Q: Which surface of the target does this binder cover? The target is a DUF427 domain-containing protein from leotiomyceta, and the design is a 92-residue minibinder.

Target: MQKITGMFHHHHDKDKSGSSHHATASINGTNIADANSYEFVEGTIYFPLSSLKDAESLLVPSNKQYTCPWKGESQYYDLQVGGQTYKDAAWAYPTPLAKAAHIKDHIAFDRSIVKTEKH

Starting design: SEREMEREFRRIARLFKRGRLTQEQLKRRFERLMERIFENYSEEEVIRIFRRLRELAGANPMIIDIFYYFTPEDDEELLEVVRRFRRLKRRQ

Predicted starting complex, target first:
Amino acid sequence: MQKITGMFHHHHDKDKSGSSHHATASINGTNIADANSYEFVEGTIYFPLSSLKDAESLLVPSNKQYTCPWKGESQYYDLQVGGQTYKDAAWAYPTPLAKAAHIKDHIAFDRSIVKTEKH
Amino acid sequence: SEREMEREFRRIARLFKRGRLTQEQLKRRFERLMERIFENYSEEEVIRIFRRLRELAGANPMIIDIFYYFTPEDDEELLEVVRRFRRLKRRQ
Repeated sequence: MQKITGMFHHHHDKDKSGSSHHATASINGTNIADANSYEFVEGTIYFPLSSLKDAESLLVPSNKQYTCPWKGESQYYDLQVGGQTYKDAAWAYPTPLAKAAHIKDHIAFDRSIVKTEKH
Repeated sequence: SEREMEREFRRIARLFKRGRLTQEQLKRRFERLMERIFENYSEEEVIRIFRRLRELAGANPMIIDIFYYFTPEDDEELLEVVRRFRRLKRRQ
């Protein structure tokens, strides 16, 4: 029996453009990112790190490990907001492979925890 | 039902995020779920189910990678995958 994986072609990200669009992220009503540009990759908004509100207190590096075959090694973060800690609620690719160079210095959020919007 | 497929995806994702599934177990569970979807739903229903699954995949970068590794983002390409799956299934 063939595995289902062998029946499908590999997905490639076809949407390269995420320029000049306004995007926001919030958690429990608290705004944590507000960006005038972002990258949109695999259905996910990647926010510039510079768009984070109070990044130093917001982000706590996590020891969770994942390496994407085409994006590279991820860095997970817990989010600290309003006295609450949200475990592994964000990730970035600080040293992305060539095809993912456009998401360097960007961060994505777990959408089951963080509300993200494109405007 | 479409809602049942969405609930099953959420359950698998939750187990993985809580550390209850290995990477290989996650892949197998998603493969089985996708086979059930491809076997049991019309082409229009598959498109609707996968739109919801794409939103849910945003909870975790490995889930995103595995989901988009199995399925294309484009609806026409997704249906080609479904049709190929159904053709191969009929030969067995």

A: It covers the target's N-terminal stretch from Ile4 to Phe8, a patch including Glu42, Tyr66, Lys71, Tyr76 and Trp91, and the loop from Asp110 to Ser112. Every structure and binding outcome here comes from computation, not experiment. Each variant is built on and compared with the reference, the best design so far.

Q: What happens with glutamate in place of Tyr68, which rests against the target's Glu42 from binder helix 4?

A: Predicted binding is greatly reduced, and no reliable bound arrangement emerges. The edit removes a ring and puts one negative charge beside another, probably turning packing into repulsion.

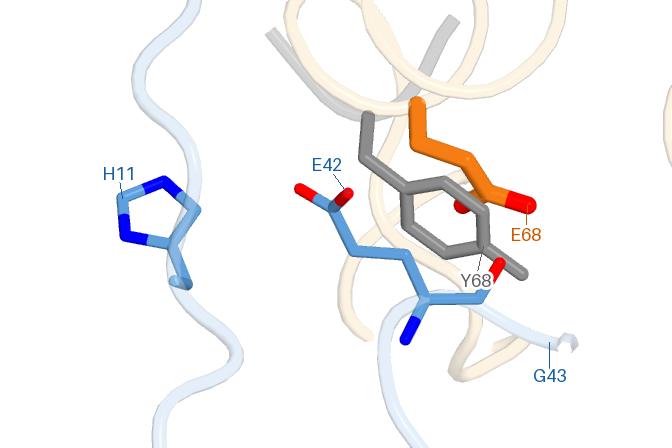
Glutamate (orange) in place of Tyr68 (gray), with the target's His11, Glu42 and Gly43 in blue. Dashes in these pictures mark polar contacts in a single prediction; only those that persist from model to model count as bonds in the text.

Q: And lysine in place of Met62, which lies against the target's Tyr66?

A: This scores far below the reference, with the binder's placement uncertain. A charged tip likely suits that aromatic surface less than a nonpolar side chain does.

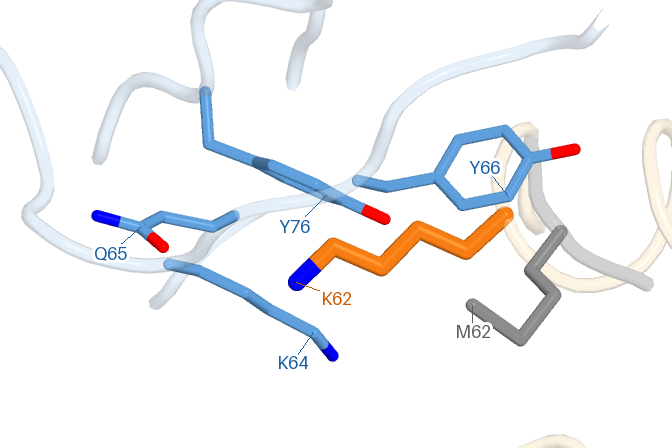
Lysine in place of Met62, overlaid on the reference pose, near target Tyr66 and Tyr76.

Q: What about glycine in place of Asn60, histidine in place of both Asp65 and Tyr69, and glutamate in place of Arg84?

A: Binder Asp65 forms a salt bridge with target Lys71, hydrogen-bonds to Tyr66 and touches Cys68. Arg84 hydrogen-bonds to the target's Met7 backbone, while Asn60 and Tyr69 are peripheral. Predicted affinity is much lower, and the new contacts are unclear. Losing the aspartate's interactions is a plausible cause, though not an isolated one.

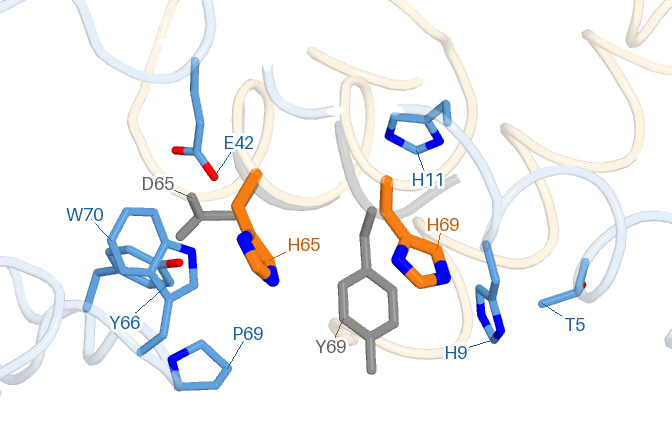
Histidines in place of Asp65 and Tyr69, with target His9, Glu42 and Tyr66.

Q: Suppose there is leucine in place of Asp65 and histidine in place of Tyr68, the partners of target Lys71 and Glu42?

A: The predicted effect is strongly negative, leaving no dependable pose. Leucine cannot form a salt bridge and histidine offers a smaller, more polar ring, so either could contribute.

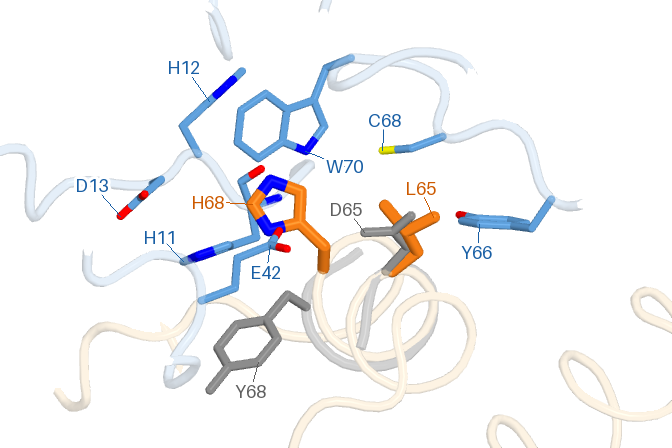
Leucine in place of Asp65 and histidine in place of Tyr68, overlaid on the reference pose, near target Glu42 and Tyr66.

Q: How about tyrosine in place of Asn60 and valine in place of Phe70?

A: Asn60 grazes the target's Lys64, Tyr76 and Trp91, and Phe70 sits on its Thr5 and Phe8. The pair scores far below the reference and has no clear binding position. A bulky ring may crowd position 60, or branched valine may unsettle helix 4.

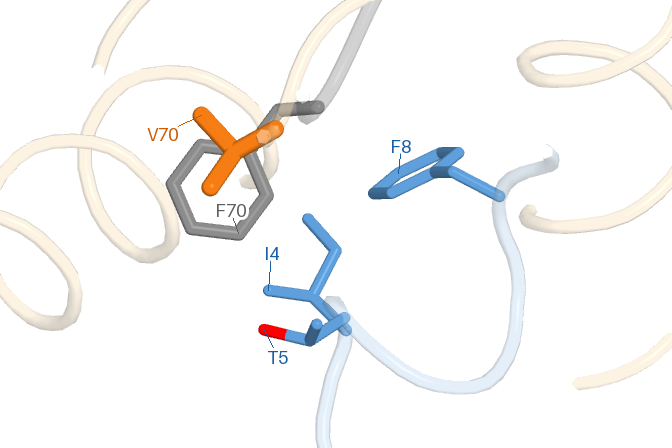
Valine in place of Phe70, superimposed on the reference pose, with target Ile4, Thr5 and Phe8.

Q: What follows from lysine in place of Ile64, isoleucine in place of Phe70, tyrosine in place of Leu88 and isoleucine in place of Gln92?

A: Ile64 contacts target Glu42 and Trp91, and the others lie along the target's N-terminal stretch, Gln92 only loosely. Predicted binding is sharply reduced, with no trustworthy structure to inspect. A charge against Trp91 could be costly, but the edits cannot be separated.

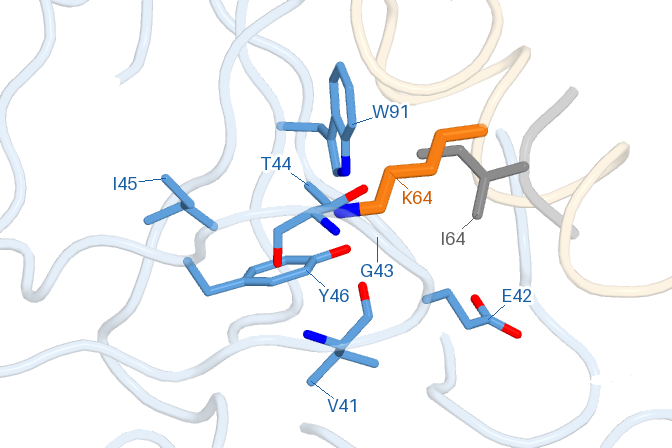
Lysine in place of Ile64, overlaid on the reference pose, near target Glu42, Thr44 and Trp91.

Q: And serine in place of Asn60, with isoleucine in place of Leu88?

A: Asn60 borders the target's aromatic patch, and Leu88 in helix 5 meets target Met7. Predicted binding is improved, so both edits enter the reference. Ser60 still skims target Tyr76 and Trp91, and Ile88 keeps the Met7 contact. Such similar contacts do not explain the gain.

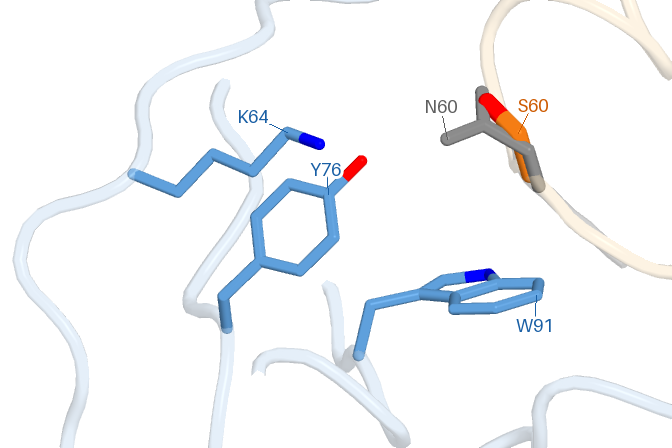
Serine in place of Asn60, with target Lys64, Tyr76 and Trp91.

Q: From there, what about asparagine in place of Asp65 and valine in place of Ile88, which contact target Lys71 and Met7 respectively?

A: Together they are predicted to destabilize the complex severely, and its geometry becomes uncertain. Asparagine keeps roughly the aspartate's shape without its charge, which suggests the salt bridge matters, although valine may share the blame.

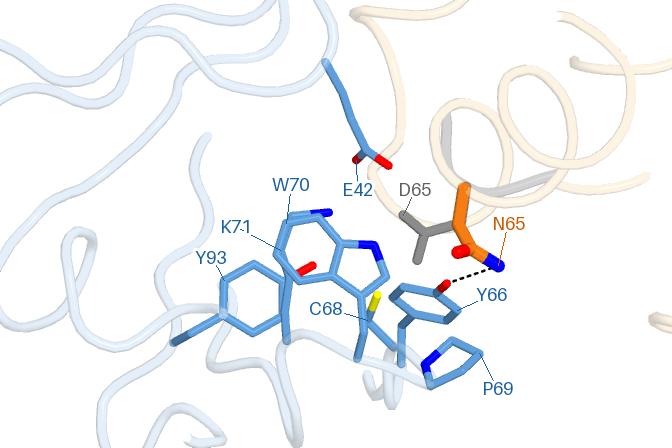
Asparagine in place of Asp65, with target Tyr66, Cys68 and Lys71.

Q: Arg54 in helix 3 hydrogen-bonds through its backbone to the target's Arg111. What does valine in place of Arg54 do?

A: Predicted affinity is far lower, with no settled pose. Valine has the same backbone atoms, so that contact alone does not explain it. Its weaker helix preference might shift the backbone out of position.

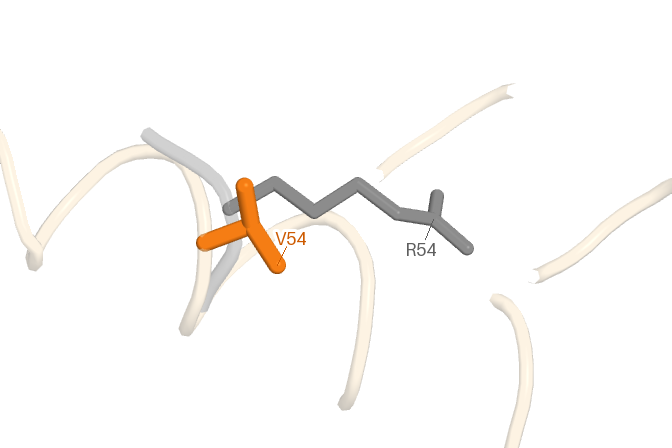
Valine in place of Arg54, superimposed on the reference pose.

Q: What about valine in place of Met62, against the target's Tyr66?

A: The predicted effect is large and positive, and this becomes the reference. Val62 still rests on Tyr66, while a salt bridge from binder Glu55 to target Arg111 disappears. A compact nonpolar side chain may fit the ring better than long, flexible methionine or charged lysine.

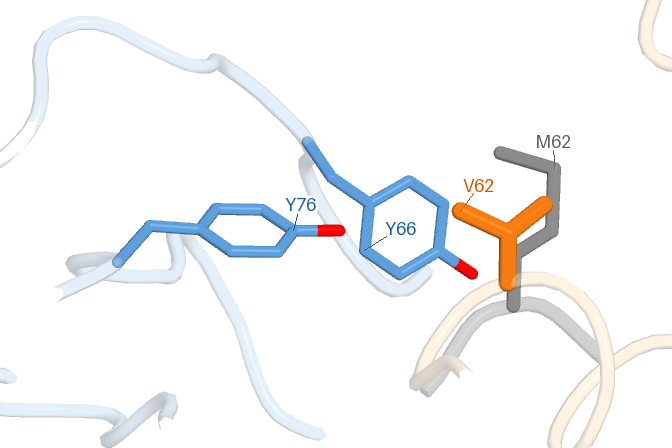
Valine in place of Met62, with target Tyr66 and Tyr76.

Q: Take glutamate in place of Gln23, phenylalanine in place of Met34, glycine in place of Pro72 and glutamate in place of Arg84. How does that fare?

A: Gln23 brushes target Tyr66, Met34 has no consistent partner, and Pro72 and Arg84 lie on target Phe8 and Met7. The variant scores above the reference, and all four edits carry forward. Glu23 now presses on target Tyr66, and Glu84 on target Ile4 and Met7. Gly72 largely releases Phe8, Phe34 stays off the interface, and binder Glu73 approaches the like-charged target Glu42. The added packing may help, but no single edit can be credited.

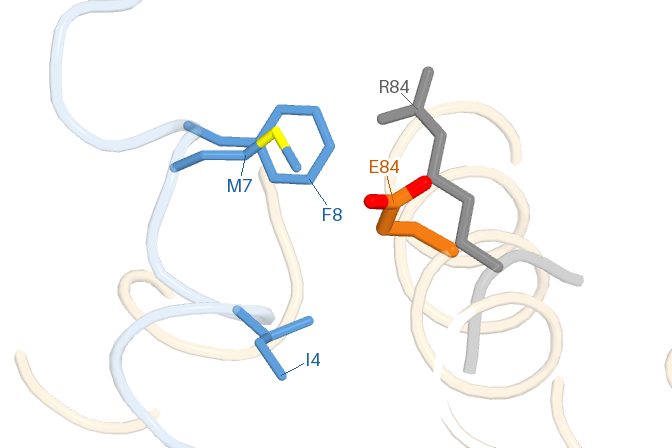
Glutamate in place of Arg84, with target Ile4, Met7 and Phe8.

Q: Phe70 now leans on the target's Thr5. What about glutamine in place of Phe70?

A: Predicted binding is essentially unchanged, so the reference stays. Glutamine reaches Thr5 too, suggesting that this contact needs no aromatic ring.

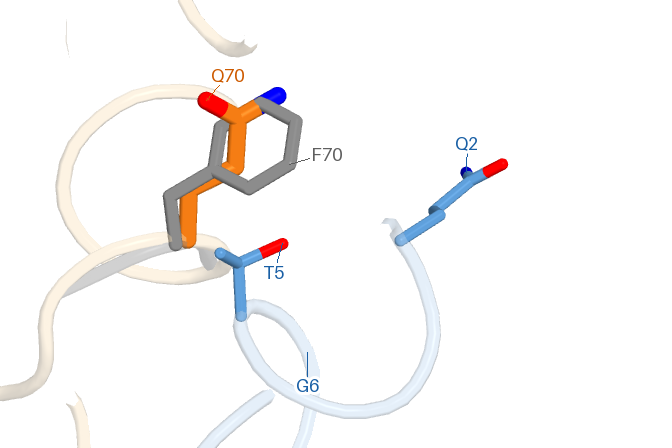
Glutamine in place of Phe70, with target Gln2, Thr5 and Gly6.

Q: What of valine in place of Glu31, phenylalanine in place of Ser60, isoleucine in place of Pro61 and tryptophan in place of Asp65?

A: Glu31 engages target Met1 and Gln2. Pro61 nestles among target Tyr66, Tyr76 and Trp91 with Ser60 alongside, and Asp65 pairs with target Lys71. Predicted binding is heavily reduced, and the new contacts cannot be assigned. Crowding at the aromatic patch and the missing salt bridge are both plausible causes.

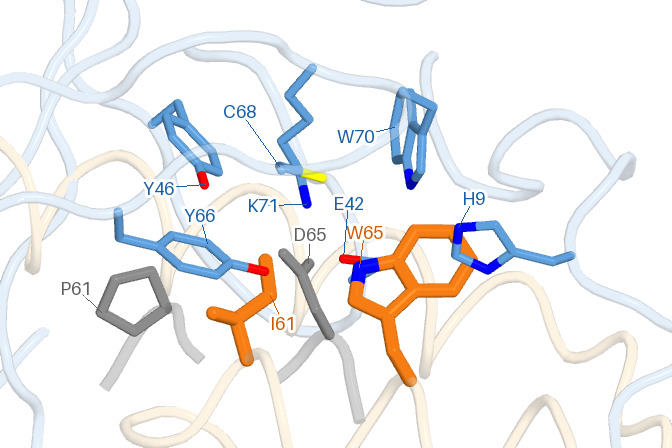
Tryptophan in place of Asp65 and isoleucine in place of Pro61, overlaid on the reference pose, near target Tyr66 and Lys71.

Q: And alanine in place of Ile88, which in this reference touches the target's Ile4?

A: It scores about level with the reference and is not kept. Alanine makes no lasting contact with the target, so this packing appears dispensable.

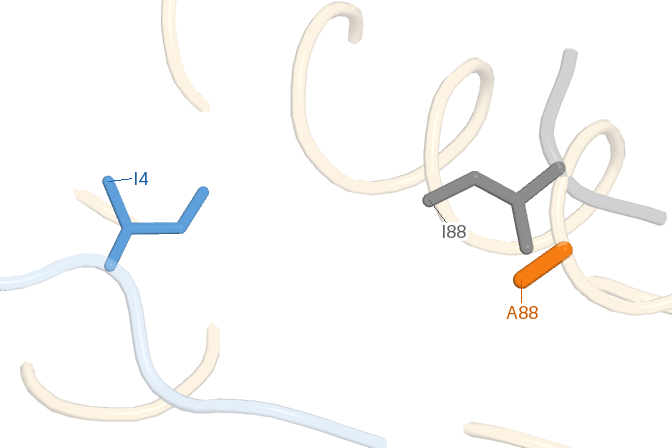
Alanine in place of Ile88, with target Ile4.

Q: How about aspartate in place of Tyr69, tyrosine in place of Phe70, glycine in place of Glu73 and phenylalanine in place of Val81?

A: On the target, Tyr69 meets Gln2 and His9, Phe70 meets Thr5, Glu73 meets Glu42, and Val81 meets Phe8. The predicted effect is roughly neutral, and the reference stands. Tyr70 adds target Met1 and Phe81 adds Thr5, while Asp69 and Gly73 hardly reach the target. Binder Glu31, Arg54 and Asp65 lose contacts with target Met1, Arg111 and Cys68, respectively. Gains and losses may cancel.

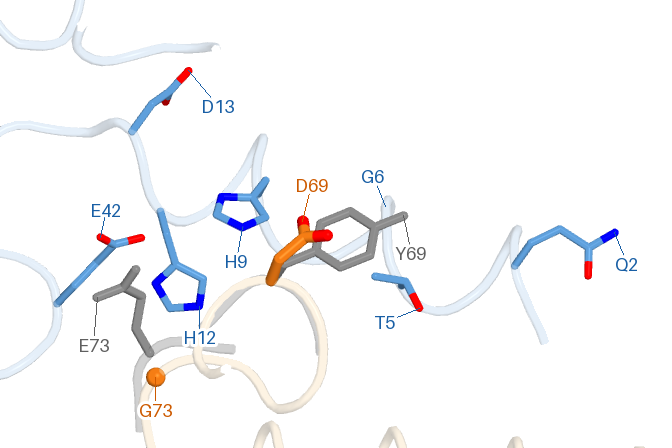
Aspartate in place of Tyr69 and glycine in place of Glu73, with target His9, His12 and Glu42.

Q: What does leucine in place of Ile64 do, where isoleucine contacts target Glu42, Thr44 and Trp91?

A: Predicted affinity is about the same, so isoleucine remains. Leucine keeps only Thr44, but binder Glu73 no longer sits close to target Glu42. Less repulsion might offset the lost packing.

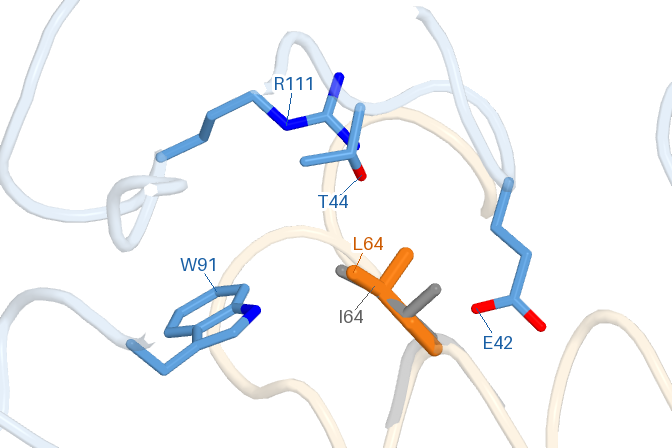
Leucine in place of Ile64, with target Glu42, Thr44 and Trp91.

Q: Consider lysine in place of Arg20, proline in place of Ala59, methionine in place of Tyr69 and tyrosine in place of Phe70. What results?

A: Arg20 has no regular partner, Ala59 skirts target Trp91 and the Arg111 loop, and the two rings cover target Gln2, His9 and Thr5. Predicted binding is reduced, and none of the edits is kept. Pro59 meets target Ser112, Tyr70 retains Thr5, Met69 makes only glancing contact, and Lys20 stays clear. Binder Lys89 replaces Glu31 against target Met1, and Ile64 leaves target Thr44. Thinner packing or a loop constrained by proline could be responsible.

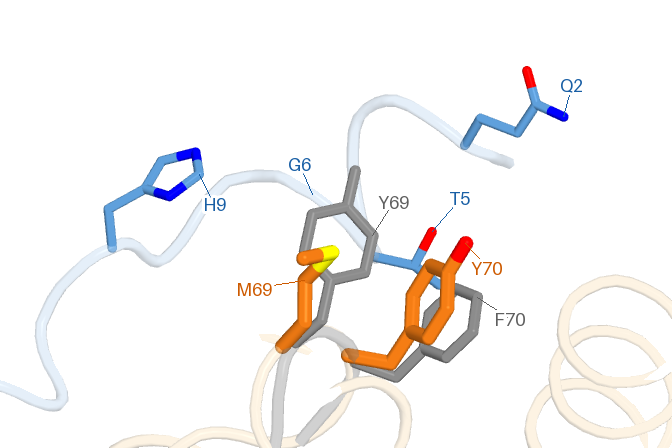
Methionine in place of Tyr69 and tyrosine in place of Phe70, with target Gln2, Thr5 and His9.

Q: What about methionine in place of Ala59, beside that same target loop, and phenylalanine in place of Tyr68, on target Glu42?

A: Predicted binding is effectively unchanged, and the reference holds. Met59 remains marginal, and Phe68 keeps the Glu42 contact. The ring at position 68 therefore seems to matter more than its hydroxyl.

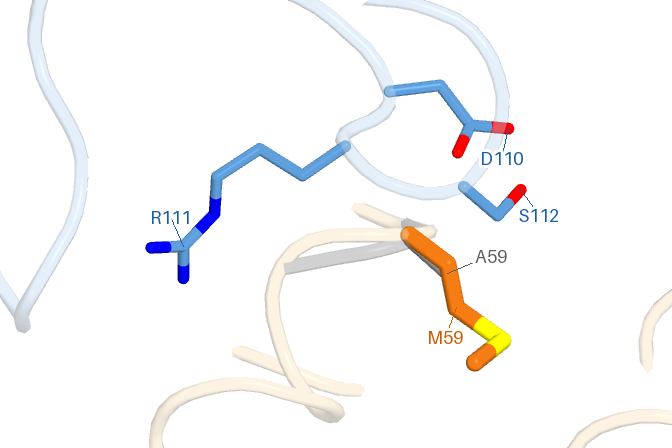
Methionine in place of Ala59, with target Asp110, Arg111 and Ser112.

Q: And glutamate in place of Asp65, with lysine in place of Ile88?

A: Asp65 engages target Tyr66, Cys68 and Lys71, and Ile88 touches target Ile4. The variant scores far below the reference. Glu65 keeps the Tyr66 hydrogen bond but loses the salt bridge and packing, and Lys88 only grazes target Lys3. Binder Phe38 gains target Ile4, and Glu73 moves off target Glu42. Since position 88 tolerates alanine, glutamate's extra length is the likelier problem, though lysine's charge may also count.

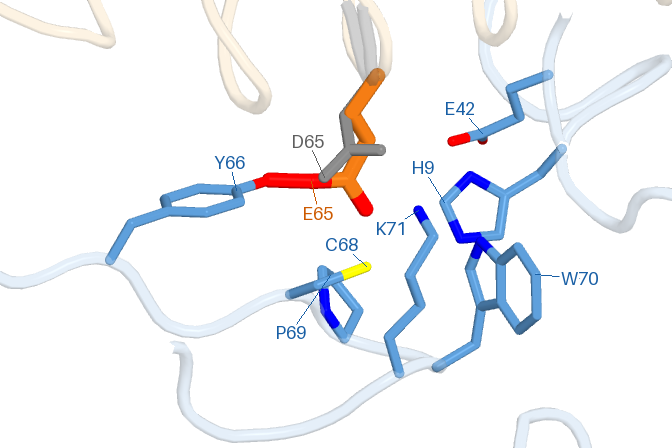
Glutamate in place of Asp65, with target Tyr66, Cys68 and Lys71.

Q: Which design ranks highest overall?

A: The one carrying Glu23, Phe34, Ser60, Val62, Gly72, Glu84 and Ile88. Its predicted binding is far better than the start's, and its interface is modelled with confidence.

Its sequence: SEREMEREFRRIARLFKRGRLTEEQLKRRFERLFERIFENYSEEEVIRIFRRLRELAGASPVIIDIFYYFTGEDDEELLEVVREFRRIKRRQ

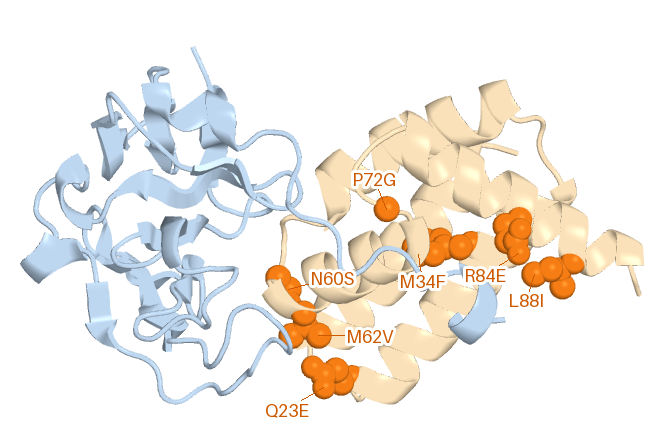
The whole complex, with the target pale blue, the binder pale orange and side chains that differ from the start as orange spheres.

Q: What does this target want from a binder?

A: The predictions favor an interface centered on binder helix 4: Pro61 among the target's aromatic rings, a compact nonpolar residue at 62, isoleucine or leucine at 64, an aromatic ring at 68, and aspartate at 65 to reach target Lys71 and Tyr66. Every variant replacing that aspartate scores far lower, although each also carries other edits. At the target's loop, the best design pairs binder Lys17 with Asp110 and offers the backbones of Arg54 and Gly58 to Arg111. Binder positions 70 and 88, facing the target's N-terminal stretch, are more forgiving.

The predictions disfavor glutamate at binder position 68, lysine at 62 and valine at 54. With less certainty, because those edits come in groups, they also argue against large rings at 60 and lysine at 64.